Fitting a Minibinder to a Bacterial Four-Helix Bundle

A surface that mixes greasy and polar groups poses a double problem. A binder must cover the hydrocarbon while replacing the hydrogen bonds that nearby polar groups lose when water is displaced. The target here, a bacterial four-helix bundle protein, presents such a surface, with aromatic and aliphatic side chains set among charged residues and loops. The binder is a helical protein of 88 residues. Every structure and every effect on binding described here comes from computation, and none from experiment.

The target sequence is MTPSDTPSTIQAFTDLNVWKEGHKLVITVYRVTKSFPRTEVYSMVDQMRRSAASVTANIAEGFGRHTYKEKLQFYYLAQGSLVELKNFVLIARDVGYLAEVEFDQLQEQANLTHKLLQRFLQKTRSFLNPES

The starting binder is GDDEEYRRLFDEYYERMKKRAKNDPEIQRILSNPAFKRFAYSAFAEAVRERPLDEEEQFEIFKNILLILLEQYDSGDDESFEELLAAA

Predicted complex (target, then binder):
Amino acid sequence: MTPSDTPSTIQAFTDLNVWKEGHKLVITVYRVTKSFPRTEVYSMVDQMRRSAASVTANIAEGFGRHTYKEKLQFYYLAQGSLVELKNFVLIARDVGYLAEVEFDQLQEQANLTHKLLQRFLQKTRSFLNPES
Amino acid sequence: GDDEEYRRLFDEYYERMKKRAKNDPEIQRILSNPAFKRFAYSAFAEAVRERPLDEEEQFEIFKNILLILLEQYDSGDDESFEELLAAA
């Protein structure tokens, strides 16, 4: 029998670098929020985890939509969720829930994800806009 | 055969998308790279060969693949992506 071939089919949202970087950000948020005060479980922890997961969820949803208008709608929702998360990261640092290294990591990952998302939006507009 | 048909459809779709992105010089540079085009064709042919699709569905798959590859080229480091293209 021939050696195992694992064909690479490049057509899923998990192939997008913006999704991969966003996914790393989600994992980091889950990790660092484990140490937040128990009183925050249903407030800041919940809100940070929801906003982080919404970034990648909206990228995935938009990628699966067929129309340009629907795709942009979800990608803009992903951007909104990312901005919401960035706001919570600042709050979490300033109220003393994040070590400096954790804050730096979250900020770096969120900023990189945001840059990738903005460029992905630009490509989507240039490539898929029917009025082009 | 089928490969000739896929090549014809791909070339048509590829030129259509080049025209749609005419005002984005970064996209034009990437789409003009012959290695990129060859890799994009390979991905397209593999994706559609396994599915009973009409032309509208094939074009949607083509657009998704090309958008992913453009995003990966744009966001990846040059060495990693050039290795991907060389593997095609």

At the outset, the binder's fourth helix supplies most of the contacts. Its Leu67 rests against the target's Phe120, Lys123 and Phe127, and its Ile68 against a patch that includes Ile10, Leu16 and Phe63. The first two helices reach the target around Lys123, Ser126 and Phe127. All changes are made in the binder, and each variant is compared with the incumbent, the best design so far.

Changing glutamate 71 to tryptophan is strongly disfavored by the calculation. The glutamate lies against the target's Leu16, Asn17 and Phe120 and hydrogen-bonds to the backbone of Asn17 and Val18. A bulky indole cannot accept hydrogen bonds as a carboxylate does, which may explain why no reliable binding arrangement emerges. The starting design remains the incumbent.

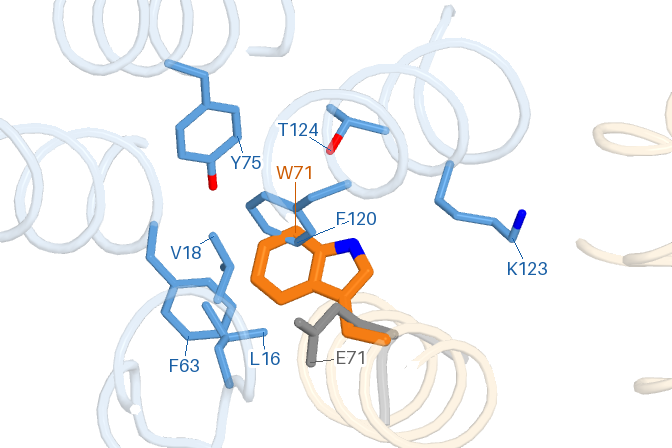
Glutamate 71 to tryptophan, laid onto the earlier pose near the target's Leu16, Val18 and Phe120, with the old side chain gray, the new one orange and target residues blue. Throughout, dashed lines are the polar contacts of just the one model drawn; some don't hold up in repeat predictions, and the text doesn't count them.

With arginine 20 changed to alanine, the design is more likely to bind, by the model. The arginine in the first helix only grazes the target around Phe127 and Pro130, as does the alanine. The gains lie nearby: the binder's Ala21 and Ile27 now meet the target's Phe127, although Leu67 loses that contact, and its Met17 reaches the target's Tyr68. Removing a long, little-used side chain plausibly lets its neighbors settle closer. This variant becomes the incumbent.

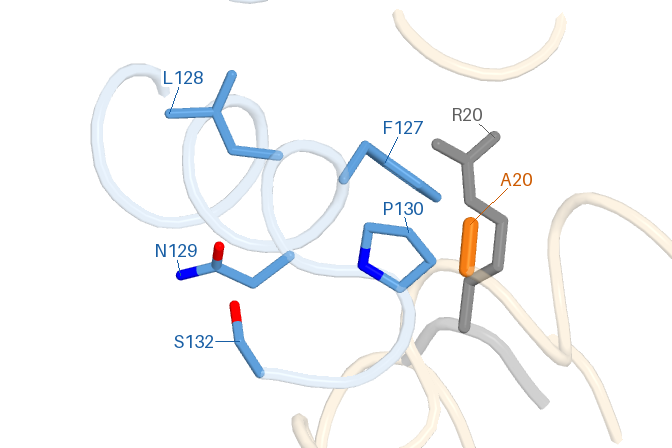
Arginine 20 to alanine, beside the target's Phe127, Asn129 and Pro130.

The calculation is indifferent to changing lysine 63 to arginine. Both long, positive side chains hydrogen-bond to the backbone of the target's His66 and lie against its Tyr68, so they appear interchangeable. The lysine stays.

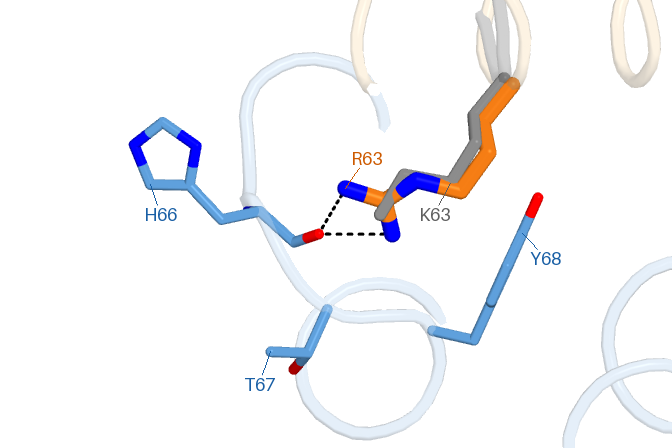
Lysine 63 to arginine, with the target's His66, Thr67 and Tyr68.

Changing lysine 19 to glutamate and aspartate 77 to serine leaves the prediction about level. Neither position, one in the first helix and one in a loop, touches the target consistently before or after. Neither change is kept.

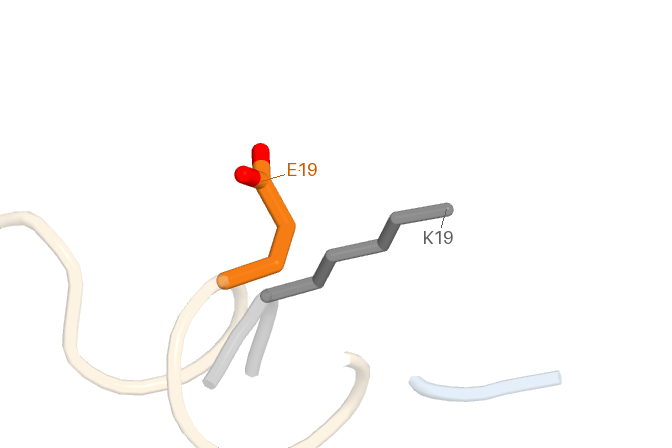
Lysine 19 to glutamate, with no target residue close enough to draw.

A variant changing glutamate 26 to lysine and glutamine 72 to leucine is far less likely to bind, by the model. The glutamate in the second helix skims the target's Lys123, and the glutamine hydrogen-bonds to the backbone of its Asp15. Lysine would put like charges together, and leucine cannot make the hydrogen bond. Either could account for the lack of a credible complex, and both are discarded.

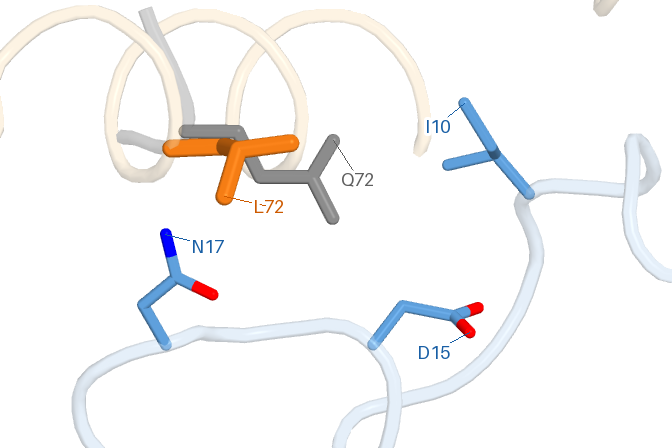
Glutamine 72 to leucine, laid onto the earlier pose near the target's Ile10, Asp15 and Asn17.

Changing lysine 22 to isoleucine and glutamate 46 to lysine makes little difference to the calculation. Position 22, in a loop, has no lasting contact either way. Position 46, in the third helix, trades a hydrogen bond to the target's Thr9 for glancing contact with Thr6, Pro7 and Thr9, suggesting that the bond is worth little. The incumbent stands.

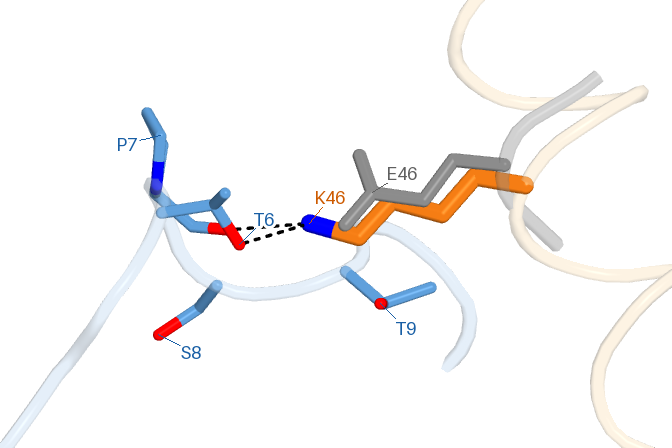
Glutamate 46 to lysine, beside the target's Thr6, Pro7 and Thr9.

The change of glutamate 60 to isoleucine is neither favored nor disfavored. Isoleucine sits against the target's His66, which the glutamate only brushes, and the binder's Lys63 and Leu67 gain contacts with the target's Tyr68. These additions bring no predicted advantage, and the change is not retained.

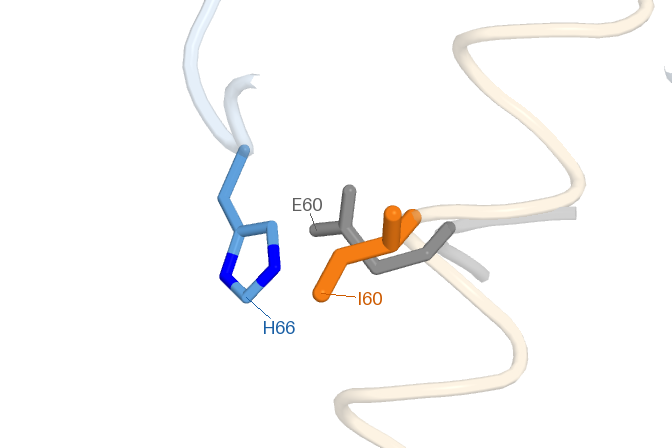
Glutamate 60 to isoleucine, next to the target's His66.

The calculation heavily disfavors changing aspartate 24 to serine together with asparagine 64 to tyrosine. The aspartate, in a loop, hydrogen-bonds to the target's Ser126, while the asparagine lies against its Phe63. Serine may be too short for the first role or tyrosine too large for the second, but the model finds no dependable pose in which to check. The pair is dropped.

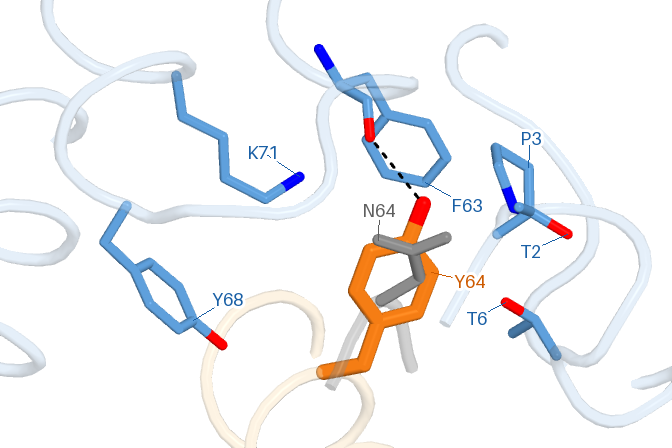
Asparagine 64 to tyrosine, near the target's Phe63, Tyr68 and Lys71.

When alanine 21 is changed to tyrosine and glutamate 46 to asparagine, binding becomes much less likely, by the model. The tyrosine keeps alanine's contacts with the target's Ser126 and Phe127 and adds a hydrogen bond to the Lys123 backbone, while the asparagine loses the bond to Thr9. The whole binder shifts, gaining some contacts along its fourth helix but losing those of Met17 with Tyr68 and Ile27 with Phe127, along with Asp24's hydrogen bond. Since an earlier variant tolerates losing the Thr9 bond, the ring's bulk is the likelier cause. The incumbent is unchanged.

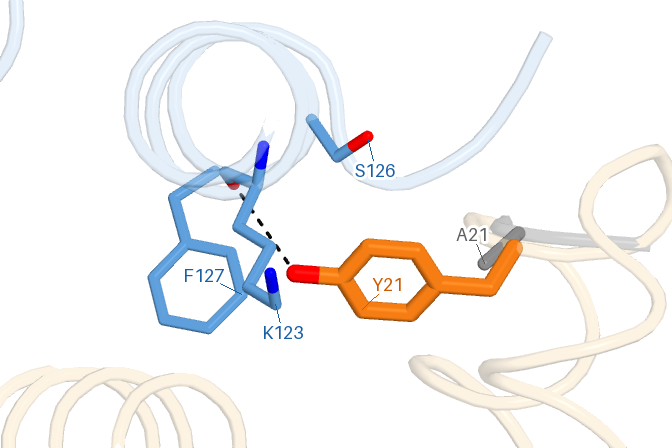
Alanine 21 to tyrosine, with the old binder laid onto the new pose by the target's Lys123, Ser126 and Phe127.

Changing methionine 17 to aspartate and alanine 43 to histidine is favored by the calculation. Aspartate preserves methionine's contacts with the target's Tyr68 and Phe127 and adds a hydrogen bond to Tyr68, whose hydroxyl suits a carboxylate. Histidine reaches from the third helix to the target's Ile10, where alanine makes no regular contact. The binder's Asn64 also gains a hydrogen bond to the target's Phe63 backbone, while its Gln72 loses the one to Asp15. Either change could supply the benefit, and both enter the new incumbent.

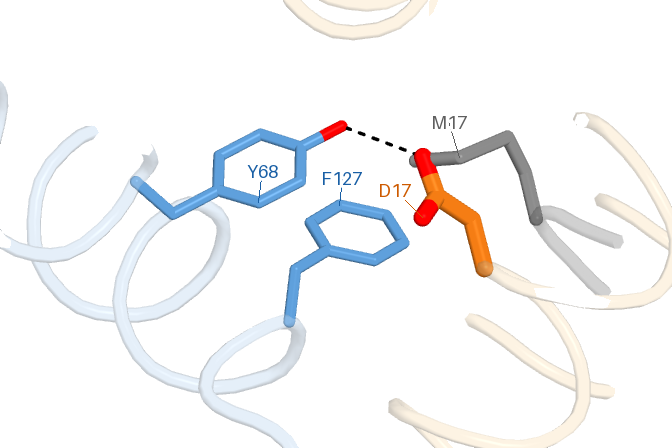
Methionine 17 to aspartate, with the target's Tyr68 and Phe127.

The variant changing aspartate 17 to phenylalanine and leucine 69 to glutamate is strongly disfavored. Phenylalanine cannot keep the hydrogen bond to the target's Tyr68, and glutamate puts a charge where leucine touches the target's nonpolar Ile10. No trustworthy complex is predicted, so the two effects cannot be separated. Neither change is adopted.

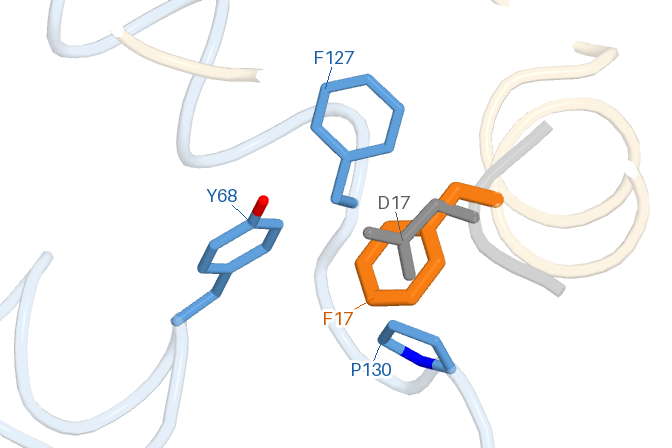
Aspartate 17 to phenylalanine, near the target's Tyr68, Phe127 and Pro130.

Changing aspartate 24 to serine, now with aspartate 74 to asparagine, makes the design less likely to bind, by the model. The serine scarcely reaches the target's Ser126, and the hydrogen bond is lost. The neutral asparagine gives up a salt bridge to the target's Arg119 and contact with its Lys123. Acidic groups seem to suit this basic stretch of helix, though the cost cannot be divided between them. Both aspartates stay.

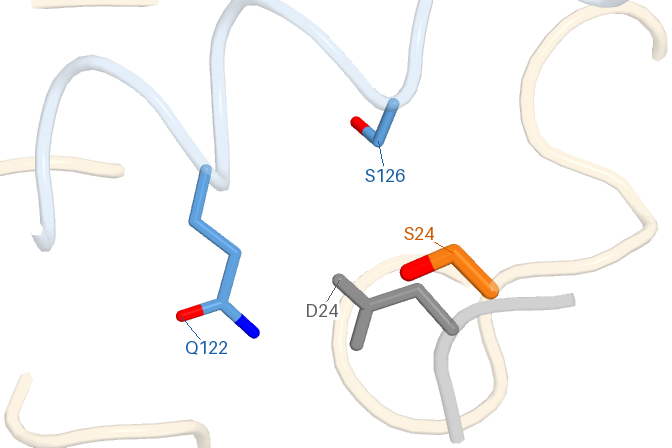
Aspartate 24 to serine, beside the target's Gln122 and Ser126.

Changing lysine 63 to arginine in the present incumbent has no appreciable effect on the prediction. The hydrogen bond to the target's His66 backbone and the contact with its Tyr68 again survive, and the lysine is again retained.

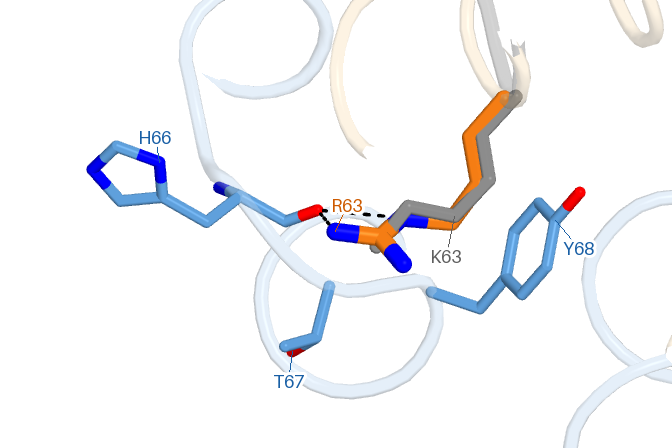
Lysine 63 to arginine, shown with the target's His66, Thr67 and Tyr68.

A design with alanine 21 changed to serine and glutamate 71 to valine is far less likely to bind, by the model. Serine brings a hydroxyl to the contact with the target's Ser126 and Phe127, and valine cannot bond to the backbone of its Asn17 and Val18. As with tryptophan at 71, no convincing pose results, which points toward the missing carboxylate without clearing the serine. The variant is set aside.

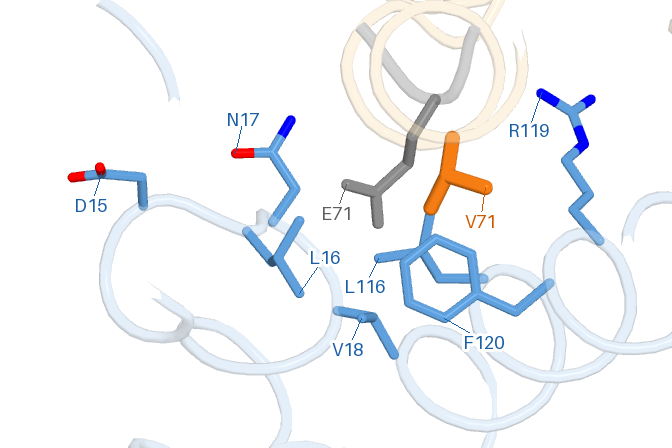
Glutamate 71 to valine, near the target's Leu16, Asn17 and Val18.

The calculation also weighs leucine 67 to phenylalanine with glutamate 71 to serine, and strongly disfavors the pair. The leucine nestles among the target's Tyr68, Lys71, Phe120, Thr124 and Phe127, where a ring may be crowded. Serine is polar but probably too short to reach the backbone that glutamate binds. Once more the binder has no reliable placement, and the incumbent holds.

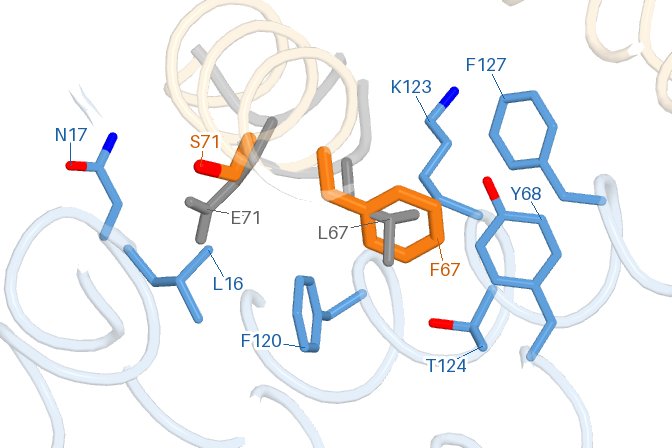
Leucine 67 to phenylalanine and glutamate 71 to serine, among the target's Leu16, Asn17, Tyr68, Phe120 and Phe127.

Changing aspartate 17 to serine and isoleucine 27 to phenylalanine sharply lowers the modelled likelihood of binding. Serine still touches the target's Phe127 but loses Tyr68. Phenylalanine adds the target's Ser126 to isoleucine's contacts with Lys123 and Phe127, yet the binder's Ala21 and Asp24 lose packing against Ser126, and its Leu67 leaves Phe120. The ring may be wedging the surfaces apart, or the lost Tyr68 contact may matter more. Both changes are abandoned.

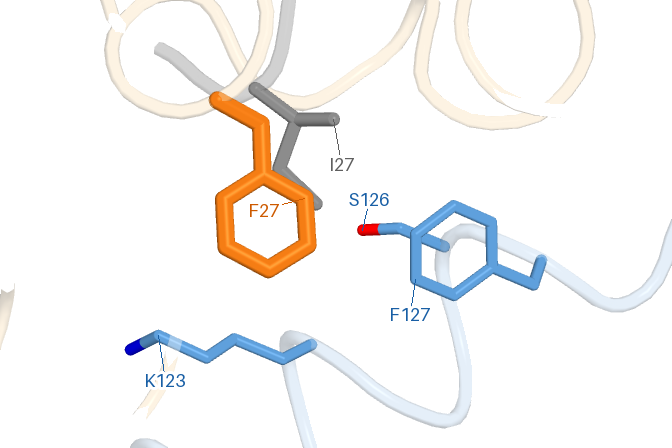
Isoleucine 27 to phenylalanine, against the target's Lys123, Ser126 and Phe127.

With valine 48 changed to isoleucine and isoleucine 68 to valine, the calculation shows no real preference. Position 48 makes no persistent target contact. At 68, valine touches the same target residues as isoleucine, namely Ile10, Asp15, Leu16 and Phe63, so a slightly smaller branched side chain appears sufficient. The incumbent is kept.

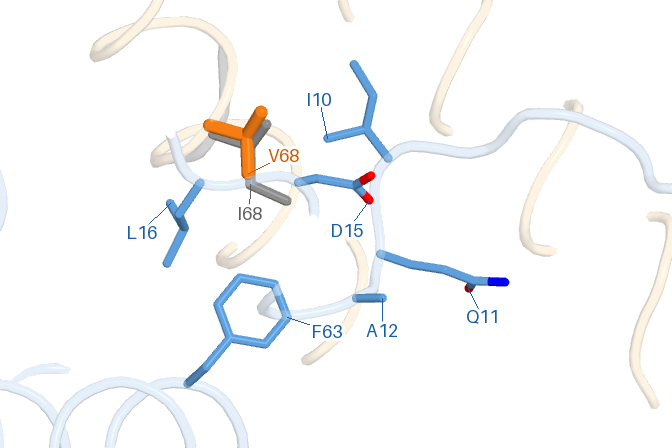
Isoleucine 68 to valine, with the target's Ile10, Asp15, Leu16 and Phe63.

Changing leucine 67 to asparagine and leucine 69 to methionine is heavily disfavored by the calculation. Methionine maintains contact with the target's Ile10. Asparagine forms hydrogen bonds to the target's Tyr75 and Thr124 and still touches Phe120, but no longer packs against Tyr68, Lys71 or Phe127. The new bonds probably fail to repay the lost nonpolar packing, although methionine may share the cost. Both leucines remain.

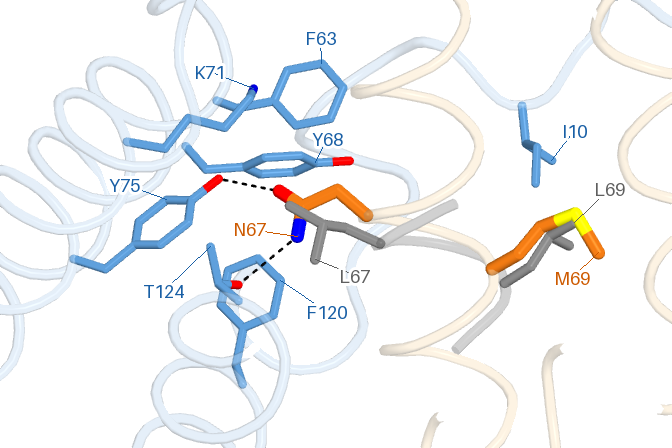
Leucine 67 to asparagine and leucine 69 to methionine, near the target's Ile10, Tyr75, Phe120 and Thr124.

Changing phenylalanine 59 to arginine and glutamate 60 to aspartate makes binding more likely, by the model. The phenylalanine has no consistent target contact, and the arginine only brushes the target's Tyr68. The aspartate hydrogen-bonds to and lies against the target's His66, just as the glutamate does in the incumbent. The contacts do not explain the gain, and both changes are carried forward.

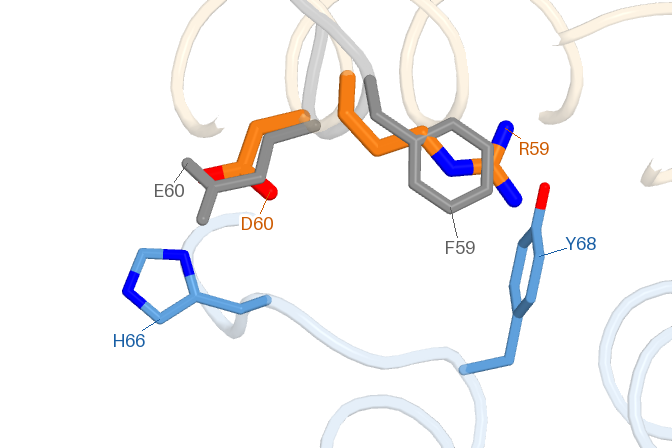
Phenylalanine 59 to arginine and glutamate 60 to aspartate, beside the target's His66 and Tyr68.

This variant is the best overall. It carries Asp17, Ala20, His43, Arg59 and Asp60, has a confidently modelled interface, and is strongly favored over the starting design by the calculation.

Its sequence is GDDEEYRRLFDEYYERDKKAAKNDPEIQRILSNPAFKRFAYSHFAEAVRERPLDEEEQRDIFKNILLILLEQYDSGDDESFEELLAAA

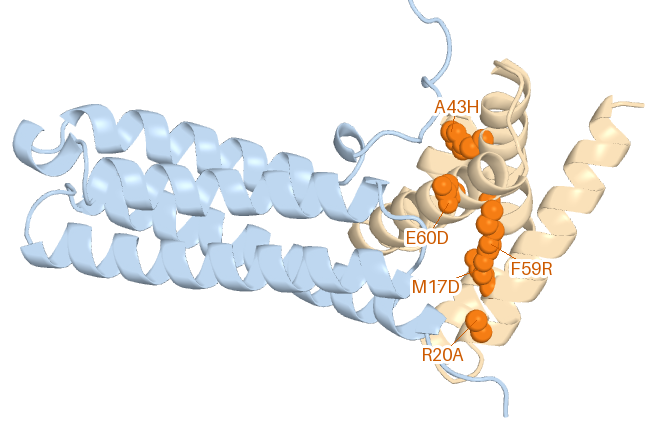
The final complex, with the target pale blue, the binder pale orange and the side chains that differ from the start as orange spheres.

For this target, the predictions favor a moderately sized nonpolar core bordered by well-placed polar groups. The binder's fourth helix carries the core: Leu67 among the target's Tyr68, Phe120 and Phe127, and isoleucine or valine at 68 against its Ile10, Leu16 and Phe63. The binder's Leu66, Leu70 and Ile27 help cover Phe127, with small alanines at 20 and 21 alongside.

At the border, the predictions favor glutamate at binder position 71 for the backbone of the target's Asn17 and Val18, since every variant lacking it loses a reliable pose. Lysine or arginine serves at 63. On evidence from paired changes, they also favor aspartates at 17, 24 and 74, facing the target's Tyr68, Ser126 and Arg119 respectively, along with His43 against its Ile10 and the Arg59 and Asp60 pair near its His66 and Tyr68. The designs to avoid are those that remove the carboxylate at 71 and, less certainly, those that put rings at 21, 27, 64 or 67, make 67 polar, place a charge at 69, or bring a positive charge toward the target's Arg119 and Lys123.